The target is ribonuclease HII from a bacterium of the candidate phyla, a member of an enzyme family that cuts the RNA strand of RNA–DNA hybrids.

Target sequence: MRRQRKVKPNFKFERELRSQGNLVVVGVDEAGRGAWAGPVVAAAVVLPFLNRSYGINDSKLLTPRQRESILLKVYRLATDIGIGIVENNELDEMGVGQATYLAMRRAVSNLSIRPDFILVDGFRVGFSGAPSMGIIDGDQKSLSIAAASIVAKVARDRMMDEIDQLTPGYGLSVNKGYGTAFHQIKLRELGVSCWHRQSFKPVKQTVSATANLQLSQ

The site spans helices, strands and loops, and mixes hydrophobic side chains with polar and charged ones. The binder is a nanobody that reaches it with the loops CDR1, CDR2 and CDR3.

Starting nanobody: QVQLQESGGGLVQAGDSLRLSCAASGRTYYISAIGWFRQAPGKEREFVAGINIFVGSTHYADFVKGRFTISRDNVKNTVYLQMNSLKPEDTAVYYCAASLSYLFTTEEEEYSYWGQGTQVTVSS

Co-folded model of the target and the binder:
């Protein structure tokens, strides 16, 4: 249960940017950066200028049911939503940092409307055609980033559910690809699947251990 | 990349029900929405009903509200169109189509993948 709530996101960044002539302000966040399996997913969300939070202020510590309820509100309120996906094999080629940036760029490029300014959770990420700003803990500060965090999380969780159906046995519908105790045990028992990030240390160590056992026979 | 297969069409009498199925295969987690469209002889293809896979919201053309229900089986990657109280004017080829756009649309140009269609014929 994620229960810690310190601050509430608000619309201050978006209002300030609008006062500077930026009418289309995008919030960007990702999910799945630290998972051992599956894609990294980013979302780009354009909200209209709001006078209320509509409950979006409950970002990182929401229950799954709360996330579904807020997601429906985001979907109804948003003027645009884009999703960017970087698969585990692409991530292995470029590294998790660059894969995360690529997912964010893909999310923005999948918007139908042209952004004026982009707010990114954490580090600043460069985008063609629009300036951007990184906001540390942005999902706690910006309603647009908070909305993006919810969209990215729910989208990725559902992708992990589907991946679990395709490749059962690792508990991916529960652990969402993260390195829980159950996932570690199953990784050793079943070996590495096609969904695992072979560039990640725990996965890499499993591949090496399996190869050494085969050679010793 | 995505393949769609309709089934469940056929010949029925006015007032009858049919359930159409749209099974998706391939890289299905890229799909954000499934829509049903229909085309009667000599007419343009028109939106019937759609479901946003991402949020679960459903959308209906005005001419079918109350008679048709769209639903989804997440496990089977299958979308159903339950068609009740069928009328002769519902006679058409019914197509399922998939969109990659996360905001829902009724514009057929925004649907990237299409099934081959299934014939529904409603006799008076």
């Amino acid at each position: 249960m994620r229960r810690q709530r310190k601050v509430k996101p608000n619309f201050k960044f978006e209002r300030e940017l609008r006062s500077q002539g930026n009418l289309v302000v995008v919030g960007v966040d990702e999910a799945g950066r630290g998972a051992w399996a599956g894609p990294v997913v980013a979302a780009a969300v354009v909200l209209p200028f709001l006078n209320r939070s509509y409950g979006i202020n409950d970002s990182k510590l929401l229950t799954p049911r709360q996330r579904e309820s807020i997601l429906l509100k985001v979907y109804r309120l948003a003027t645009d939503i884009g999703i960017g996906i970087v698969e585990n094999n692409e991530l292995d080629e470029m590294g998790v940092g660059q894969a995360t940036y690529l997912a964010m760029r893909r999310a923005v490029s999948n918007l139908s409307i042209r952004p004026d300014f982009i707010l990114v959770d954490g580090f600043r990420v460069g985008f063609s055609g629009a300036p951007s700003m990184g906001i540390i803990d942005g999902d706690q500060k910006s309603l647009s980033i908070a909305a993006a965090s919810i969209v990215a999380k729910v989208a990725r969780d559902r992708m992990m559910d589907e991946i679990d159906q395709l490749t059962p046995g690792y508990g991916l519908s529960v652990n969402k690809g993260y390195g829980t105790a159950f996932h570690q045990i199953k990784l050793r028992e079943l070996g590495v699947s096609c969904w695992h990030r072979q560039s990640f240390k725990p996965v890499k160590q499993t591949v090496s251990a399996t190869a050494n056992l085969q050679l010793s026979q | 990349q995505v393949q769609l297969q309709e089934s469940g069409g056929g010949l029925v009498q006015a007032g009858d029900s049919l359930r159409l199925s749209c099974a998706a295969s391939g890289r299905t987690y890229y799909i954000s929405a499934i829509g049903w469209f229909r085309q009667a002889p000599g007419k343009e293809r028109e939106f019937v009903a759609g479901i946003n896979i991402f949020v679960g919201s459903t959308h209906y053309a005005d001419f079918v509200k109350g008679r048709f229900t769209i639903s989804r089986d997440n496990v089977k990657n299958t979308v159903y169109l339950q068609m009740n109280s069928l009328k002769p004017e519902d006679t058409a080829v019914y197509y399922c189509a998939a969109s990659l756009s996360y905001l829902f649309t009724t514009e057929e140009e925004e649907y990237s993948y299409w099934g081959q269609g299934t014939q529904v014929t409603v006799s008076s």

Residues are numbered sequentially along each chain, not by an antibody scheme. On the target, Leu71, Tyr75, Asn110, Arg158 and Glu162 lie in helices, Ile81, Ile83 and Ile85 in a strand, and Glu87 and Trp195 in loops. All structures and binding effects here are predicted by computer, not measured in a laboratory.

What does I53P, in the binder's CDR2, do to the starting design?

Prediction: Predicted affinity falls steeply. Ile53 only grazes the target's Arg158, yet with proline there the model cannot place the binder reliably. So light a contact hardly explains the loss. Proline restricts the backbone and removes its amide hydrogen, so it may distort the loop.

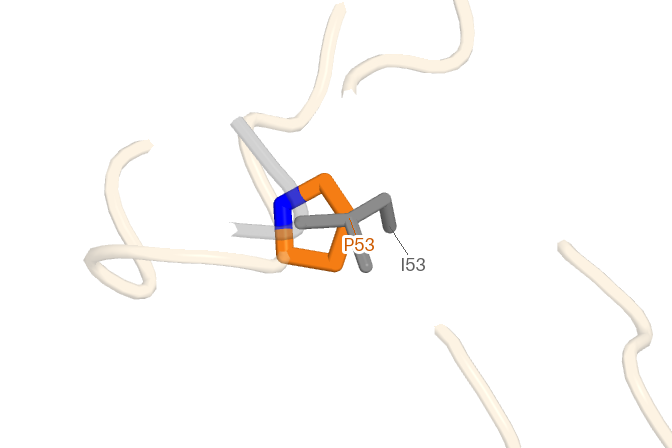
Close-up of I53P, with the old side chain gray and the new one orange; target residues, blue in close-ups, are too distant to be drawn here. These views use one predicted model apiece and draw its polar contacts as dashes; only those that persist from model to model count as bonds in the text.

How does the design respond to Y30N in CDR1?

Prediction: The variant comes out far behind the start in the prediction. Tyr30 rests against the target's Ile85 and hydrogen-bonds to its Glu87, whereas the asparagine variant has no dependable binding position. Asparagine can form hydrogen bonds, but it is probably too short to do both of tyrosine's jobs.

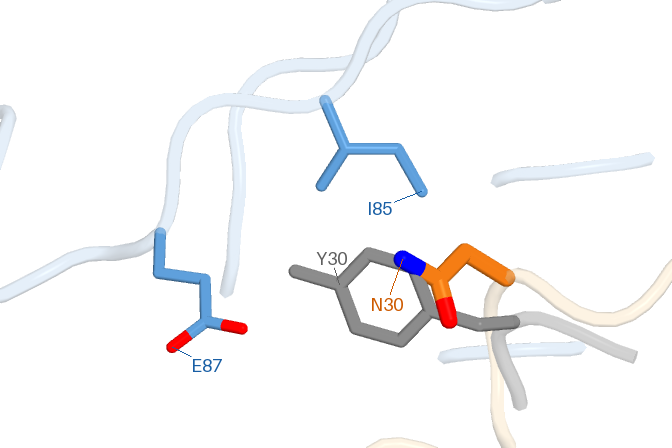
Y30N is shown with the target's Ile85 and Glu87.

What follows from N52S in CDR2?

Prediction: This is a poorer predicted binder, so the start remains the running best. Asn52 both lies against the target's Tyr75 and hydrogen-bonds to it. With serine, the placement of the binder becomes uncertain, perhaps because the shorter side chain cannot reach that tyrosine.

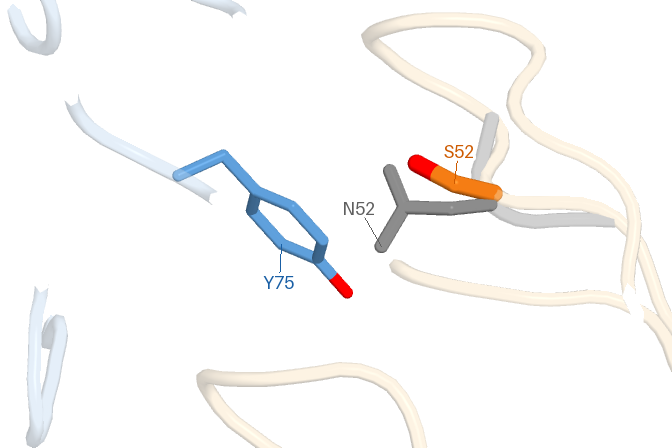
N52S is shown beside the target's Tyr75, with the variant laid onto the earlier design's pose.

What is the effect of S101K in CDR3?

Prediction: Predicted affinity rises, and S101K is carried forward in the new running best. Neither the serine nor the lysine holds a steady contact with the target, so the contacts do not explain the gain.

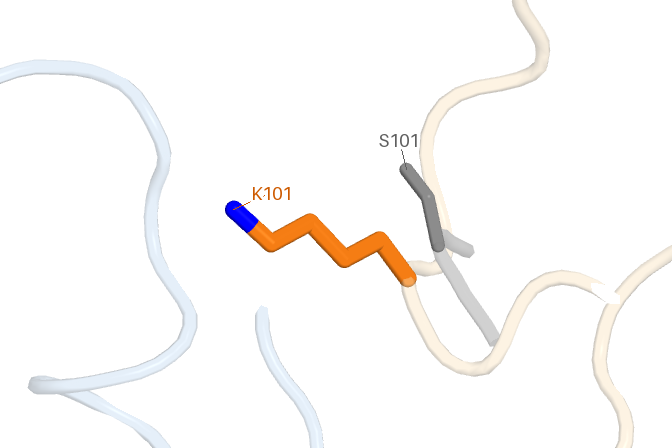
Close-up of S101K, with no target residue near enough to be drawn.

With Lys101 in place, what does the neighboring mutation L100E do?

Prediction: The predicted effect is positive, and L100E joins the running best. Leu100 has no lasting contact, while Glu100 makes a backbone hydrogen bond to the target's Asn110. The binder's Lys101 now bonds to the backbone of that same asparagine, and its Tyr29 gains contact with target Ile85, although its Val55 leaves target Leu71. A polar residue at position 100 may help CDR3 settle against this part of the site.

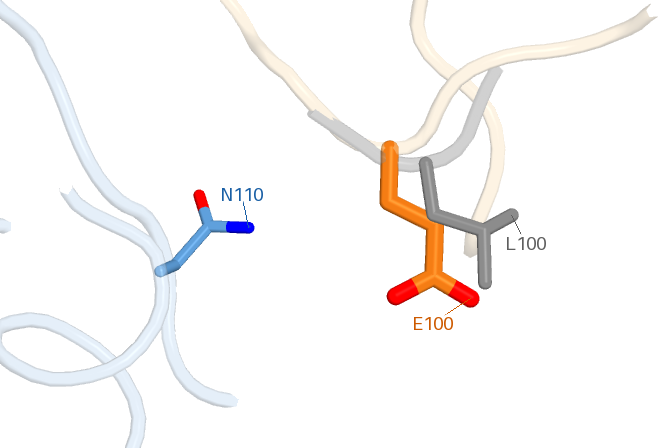
L100E is shown with the target's Asn110.

How does Y29H, in CDR1, compare with the running best?

Prediction: It is less likely to bind, by the model. Tyr29 nestles among the target's Ile85, Glu87, Met159, Glu162, Ile163 and Trp195, and hydrogen-bonds to Glu87. Histidine merely brushes Ile85, Met159 and Glu162, and the binder's Thr28 loses its hydrogen bond to target Glu162. The smaller, more polar ring seems to underfill this largely hydrophobic pocket.

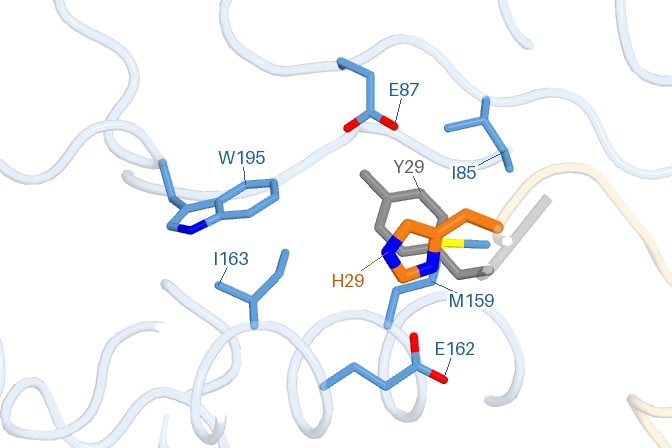
Y29H is shown among the target's Ile85, Glu87, Met159, Glu162, Ile163 and Trp195.

What happens with I53L in CDR2?

Prediction: Predicted affinity is about the same, and the running best keeps isoleucine. Either side chain makes only glancing contact with the target's Arg158. The tolerance for leucine fits the idea that proline's problem lies in the backbone, though it does not prove it.

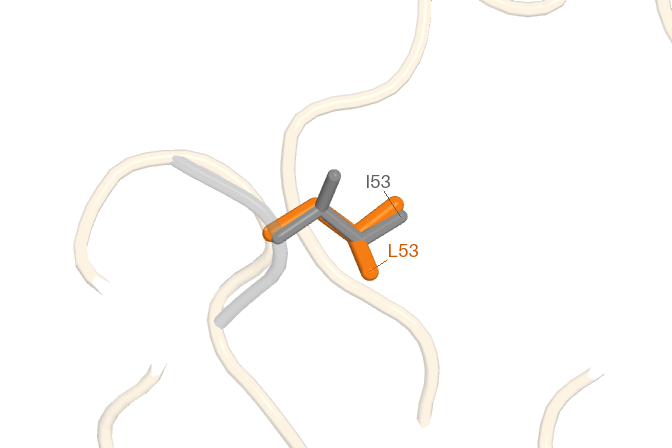
Close-up of I53L, with no target residue within drawing distance.

What does the model make of Y30R in CDR1?

Prediction: The predicted effect is negative. Arg30 forms a salt bridge with the target's Glu87, but gives up the tyrosine's packing against Ile85 and Glu87. Elsewhere, binder Tyr29 loses touch with target Ile85, and binder Glu100 loses its bond to target Asn110. A new backbone bond from Tyr29 to target Glu162 and new packing of binder Tyr102 on target Tyr75 do not compensate. Together with Y30N, this suggests that a polar partner for Glu87 is not enough without the ring.

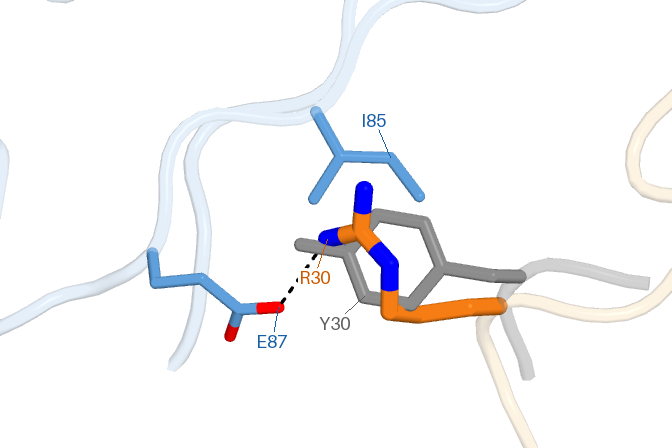
Y30R is shown with the target's Ile85 and Glu87.

Where does L103G, in CDR3, leave the design?

Prediction: The variant is a much poorer predicted binder. Leu103 lies across the target's Tyr75, Asp80 and Ile81, while glycine keeps no stable contact. The loop also loses the hydrogen bonds from Glu100 and Lys101 to target Asn110, and from the Phe104 backbone to target Tyr75, though binder Tyr102 gains contact with Tyr75. Glycine removes hydrophobic surface and adds flexibility, which probably loosens this whole stretch.

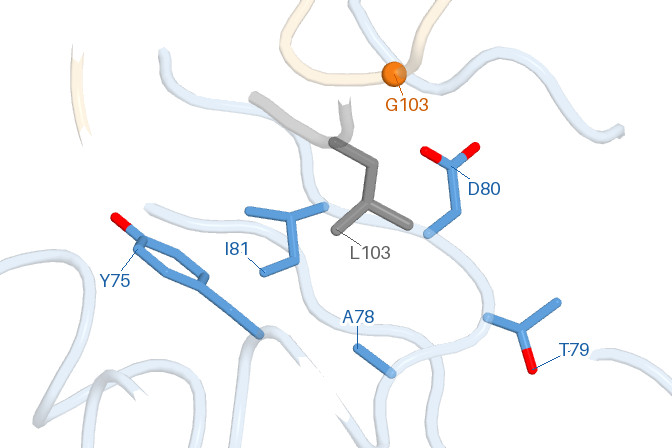
L103G is shown with the target's Tyr75, Ala78, Thr79, Asp80 and Ile81.

What comes of E100Q in CDR3?

Prediction: It comes out roughly level in the prediction, and Glu100 stays. Glutamine makes the same backbone hydrogen bond to the target's Asn110. The earlier benefit of L100E therefore seems not to depend on negative charge, since a neutral polar side chain of similar size serves as well.

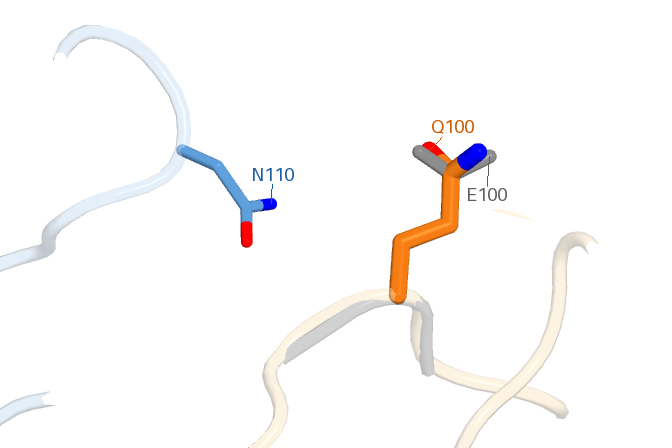
E100Q is shown with the target's Asn110.

How does N52S in CDR2 fare now that the binder carries L100E/S101K?

Prediction: Predicted affinity falls sharply. In the running best, Asn52 still touches and hydrogen-bonds to the target's Tyr75. In the variant, the binder docks differently and Ser52 bonds to target Glu162 instead. Serine fares worse in both backgrounds, which suggests that Asn52 helps set the binder's orientation. A new hydrogen bond says little when the whole pose has changed.

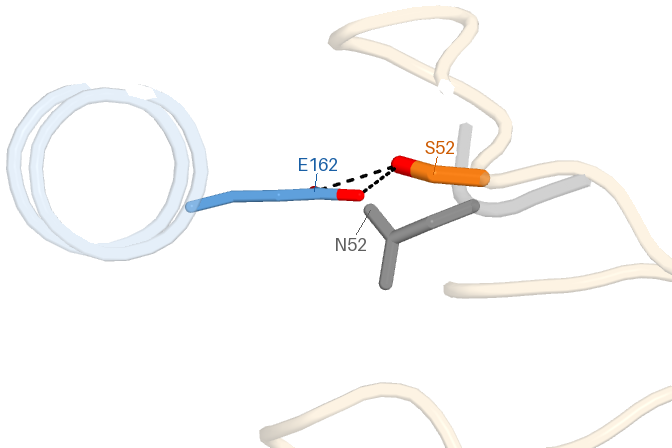
N52S is shown with the target's Glu162, with the earlier binder laid onto the variant's pose.

What happens with F54Y in CDR2?

Prediction: The variant comes out ahead in the prediction and becomes the running best. Phe54 contacts the target's Leu71, Val151 and Ala155 and makes a backbone hydrogen bond to Arg158, whereas Tyr54 leans on Ala155 and Arg158. Nearby, binder Val55 regains target Leu71 and binder Ser57 meets target Tyr75, while in CDR1 Tyr29 gains a backbone bond to target Glu162. The hydrogen bonds from binder Asn52 to Tyr75 and from binder Glu100 to target Asn110 disappear. The added hydroxyl shows no hydrogen bond to the target, so the benefit may come from a shift in the surrounding packing.

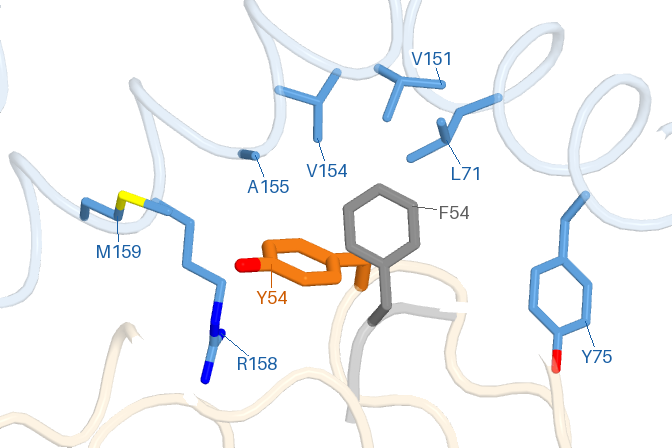
F54Y is shown with the target's Leu71, Tyr75, Val151, Val154, Ala155, Arg158 and Met159.

What does I53L do with Tyr54 beside it?

Prediction: The predicted effect is about neutral, and Ile53 stays. Isoleucine now sits against the target's Arg158, which leucine only skims. In the variant, that arginine gains hydrogen bonds with the binder's Tyr54 and the backbones of its Tyr29 and Ile31, while Tyr29 loses contact with target Ile85. These changes appear to cancel.

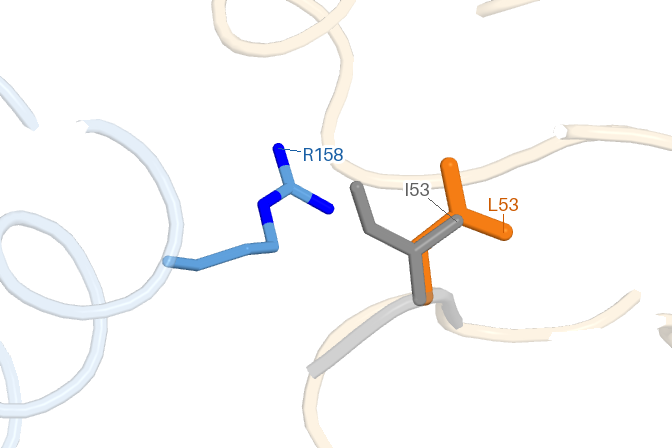
I53L is shown with the target's Arg158.

How does the design respond to V55W in CDR2?

Prediction: By the model, it is far less likely to bind. Tryptophan touches the same target residues as valine: Leu71, Leu72 and Tyr75. Its neighbors suffer, however, as binder Asn52 and Ser57 come away from target Tyr75, and binder Tyr54 from target Ala155. The bulky ring probably props the loop off a surface that valine lets it approach.

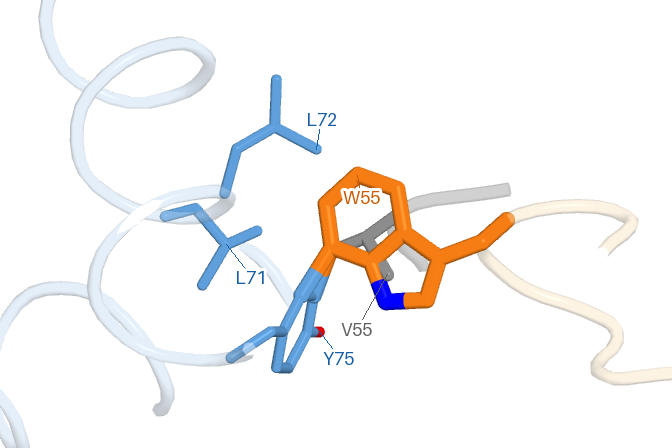
V55W is shown with the target's Leu71, Leu72 and Tyr75.

What is the effect of F104I in CDR3?

Prediction: This variant is a better predicted binder, and F104I is carried forward. Both residues hydrogen-bond to the target's Tyr75 through their backbone. Binder Glu100 recovers its bond to target Asn110, while binder His59 loses a hydrogen bond to Tyr75 and binder Leu103 loses contact with target Ile81. The contacts give no clear reason for the gain, though the smaller, branched side chain may suit the loop's shape.

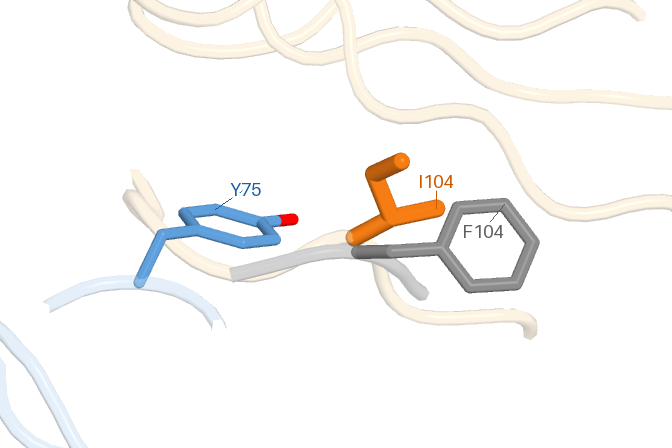
F104I is shown with the target's Tyr75.

What follows from Y102D in CDR3?

Prediction: The predicted effect is strongly negative. Tyr102 fits against the target's Tyr75, Ile81, Ile83 and Val151. Aspartate keeps all but Val151 and adds a hydrogen bond to Tyr75, but placing a charge among hydrophobic residues is probably costly. The binder's Arg72 also comes near target Arg158, where the like charges may repel. Binder Tyr54 gains contact with target Ile83 and a backbone bond to Arg158, but the binder's Ile53, Ser57 and Glu100 lose their respective contacts with target Arg158, Tyr75 and Asn110.

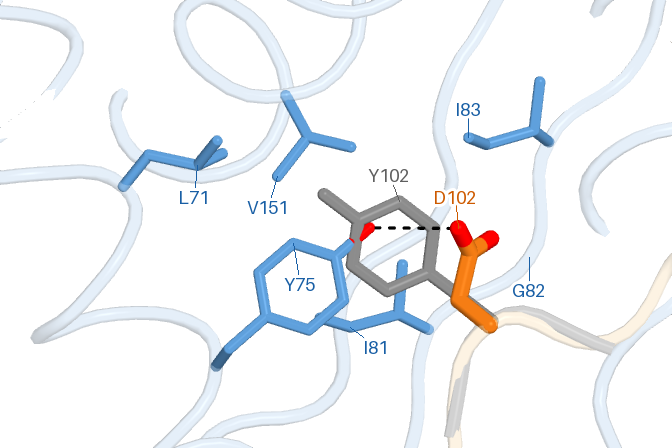
Y102D is shown with the target's Leu71, Tyr75, Ile81, Gly82, Ile83 and Val151.

The best design overall carries F54Y/L100E/S101K/F104I. It comes out far ahead of the start in the prediction, and its interface is modelled with confidence.

Final nanobody: QVQLQESGGGLVQAGDSLRLSCAASGRTYYISAIGWFRQAPGKEREFVAGINIYVGSTHYADFVKGRFTISRDNVKNTVYLQMNSLKPEDTAVYYCAASEKYLITTEEEEYSYWGQGTQVTVSS

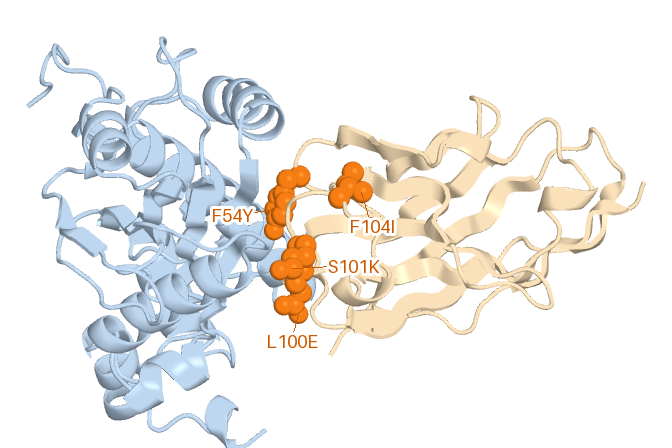
The whole final complex is shown with the target pale blue, the binder pale orange and the side chains changed by F54Y/L100E/S101K/F104I as orange spheres.

Against this target, the predictions favor tyrosines at binder positions 29, 30 and 102. Tyr29 and Tyr30 combine packing around target Ile85 with hydrogen bonds to target Glu87, while Tyr102 covers the hydrophobic patch at target Ile81, Ile83 and Val151. The binder's Arg27 and Thr28 add polar contacts to target Glu87 and Glu162, although no variant tests them.

Around the target's Tyr75, the predictions favor a close fit from the binder: asparagine at 52, a compact valine at 55 and a hydrophobic leucine at 103. They also prefer tyrosine at 54 and isoleucine at 104 to phenylalanine. Facing target Asn110, they favor glutamate or glutamine at 100 and lysine at 101, while position 53 accepts isoleucine or leucine.

They argue against proline at 53, glycine at 103, a shorter side chain at 52, great bulk at 55 and negative charge at 102. They also disfavor trading the CDR1 tyrosines for smaller or charged residues, even when the exchange offers a salt bridge.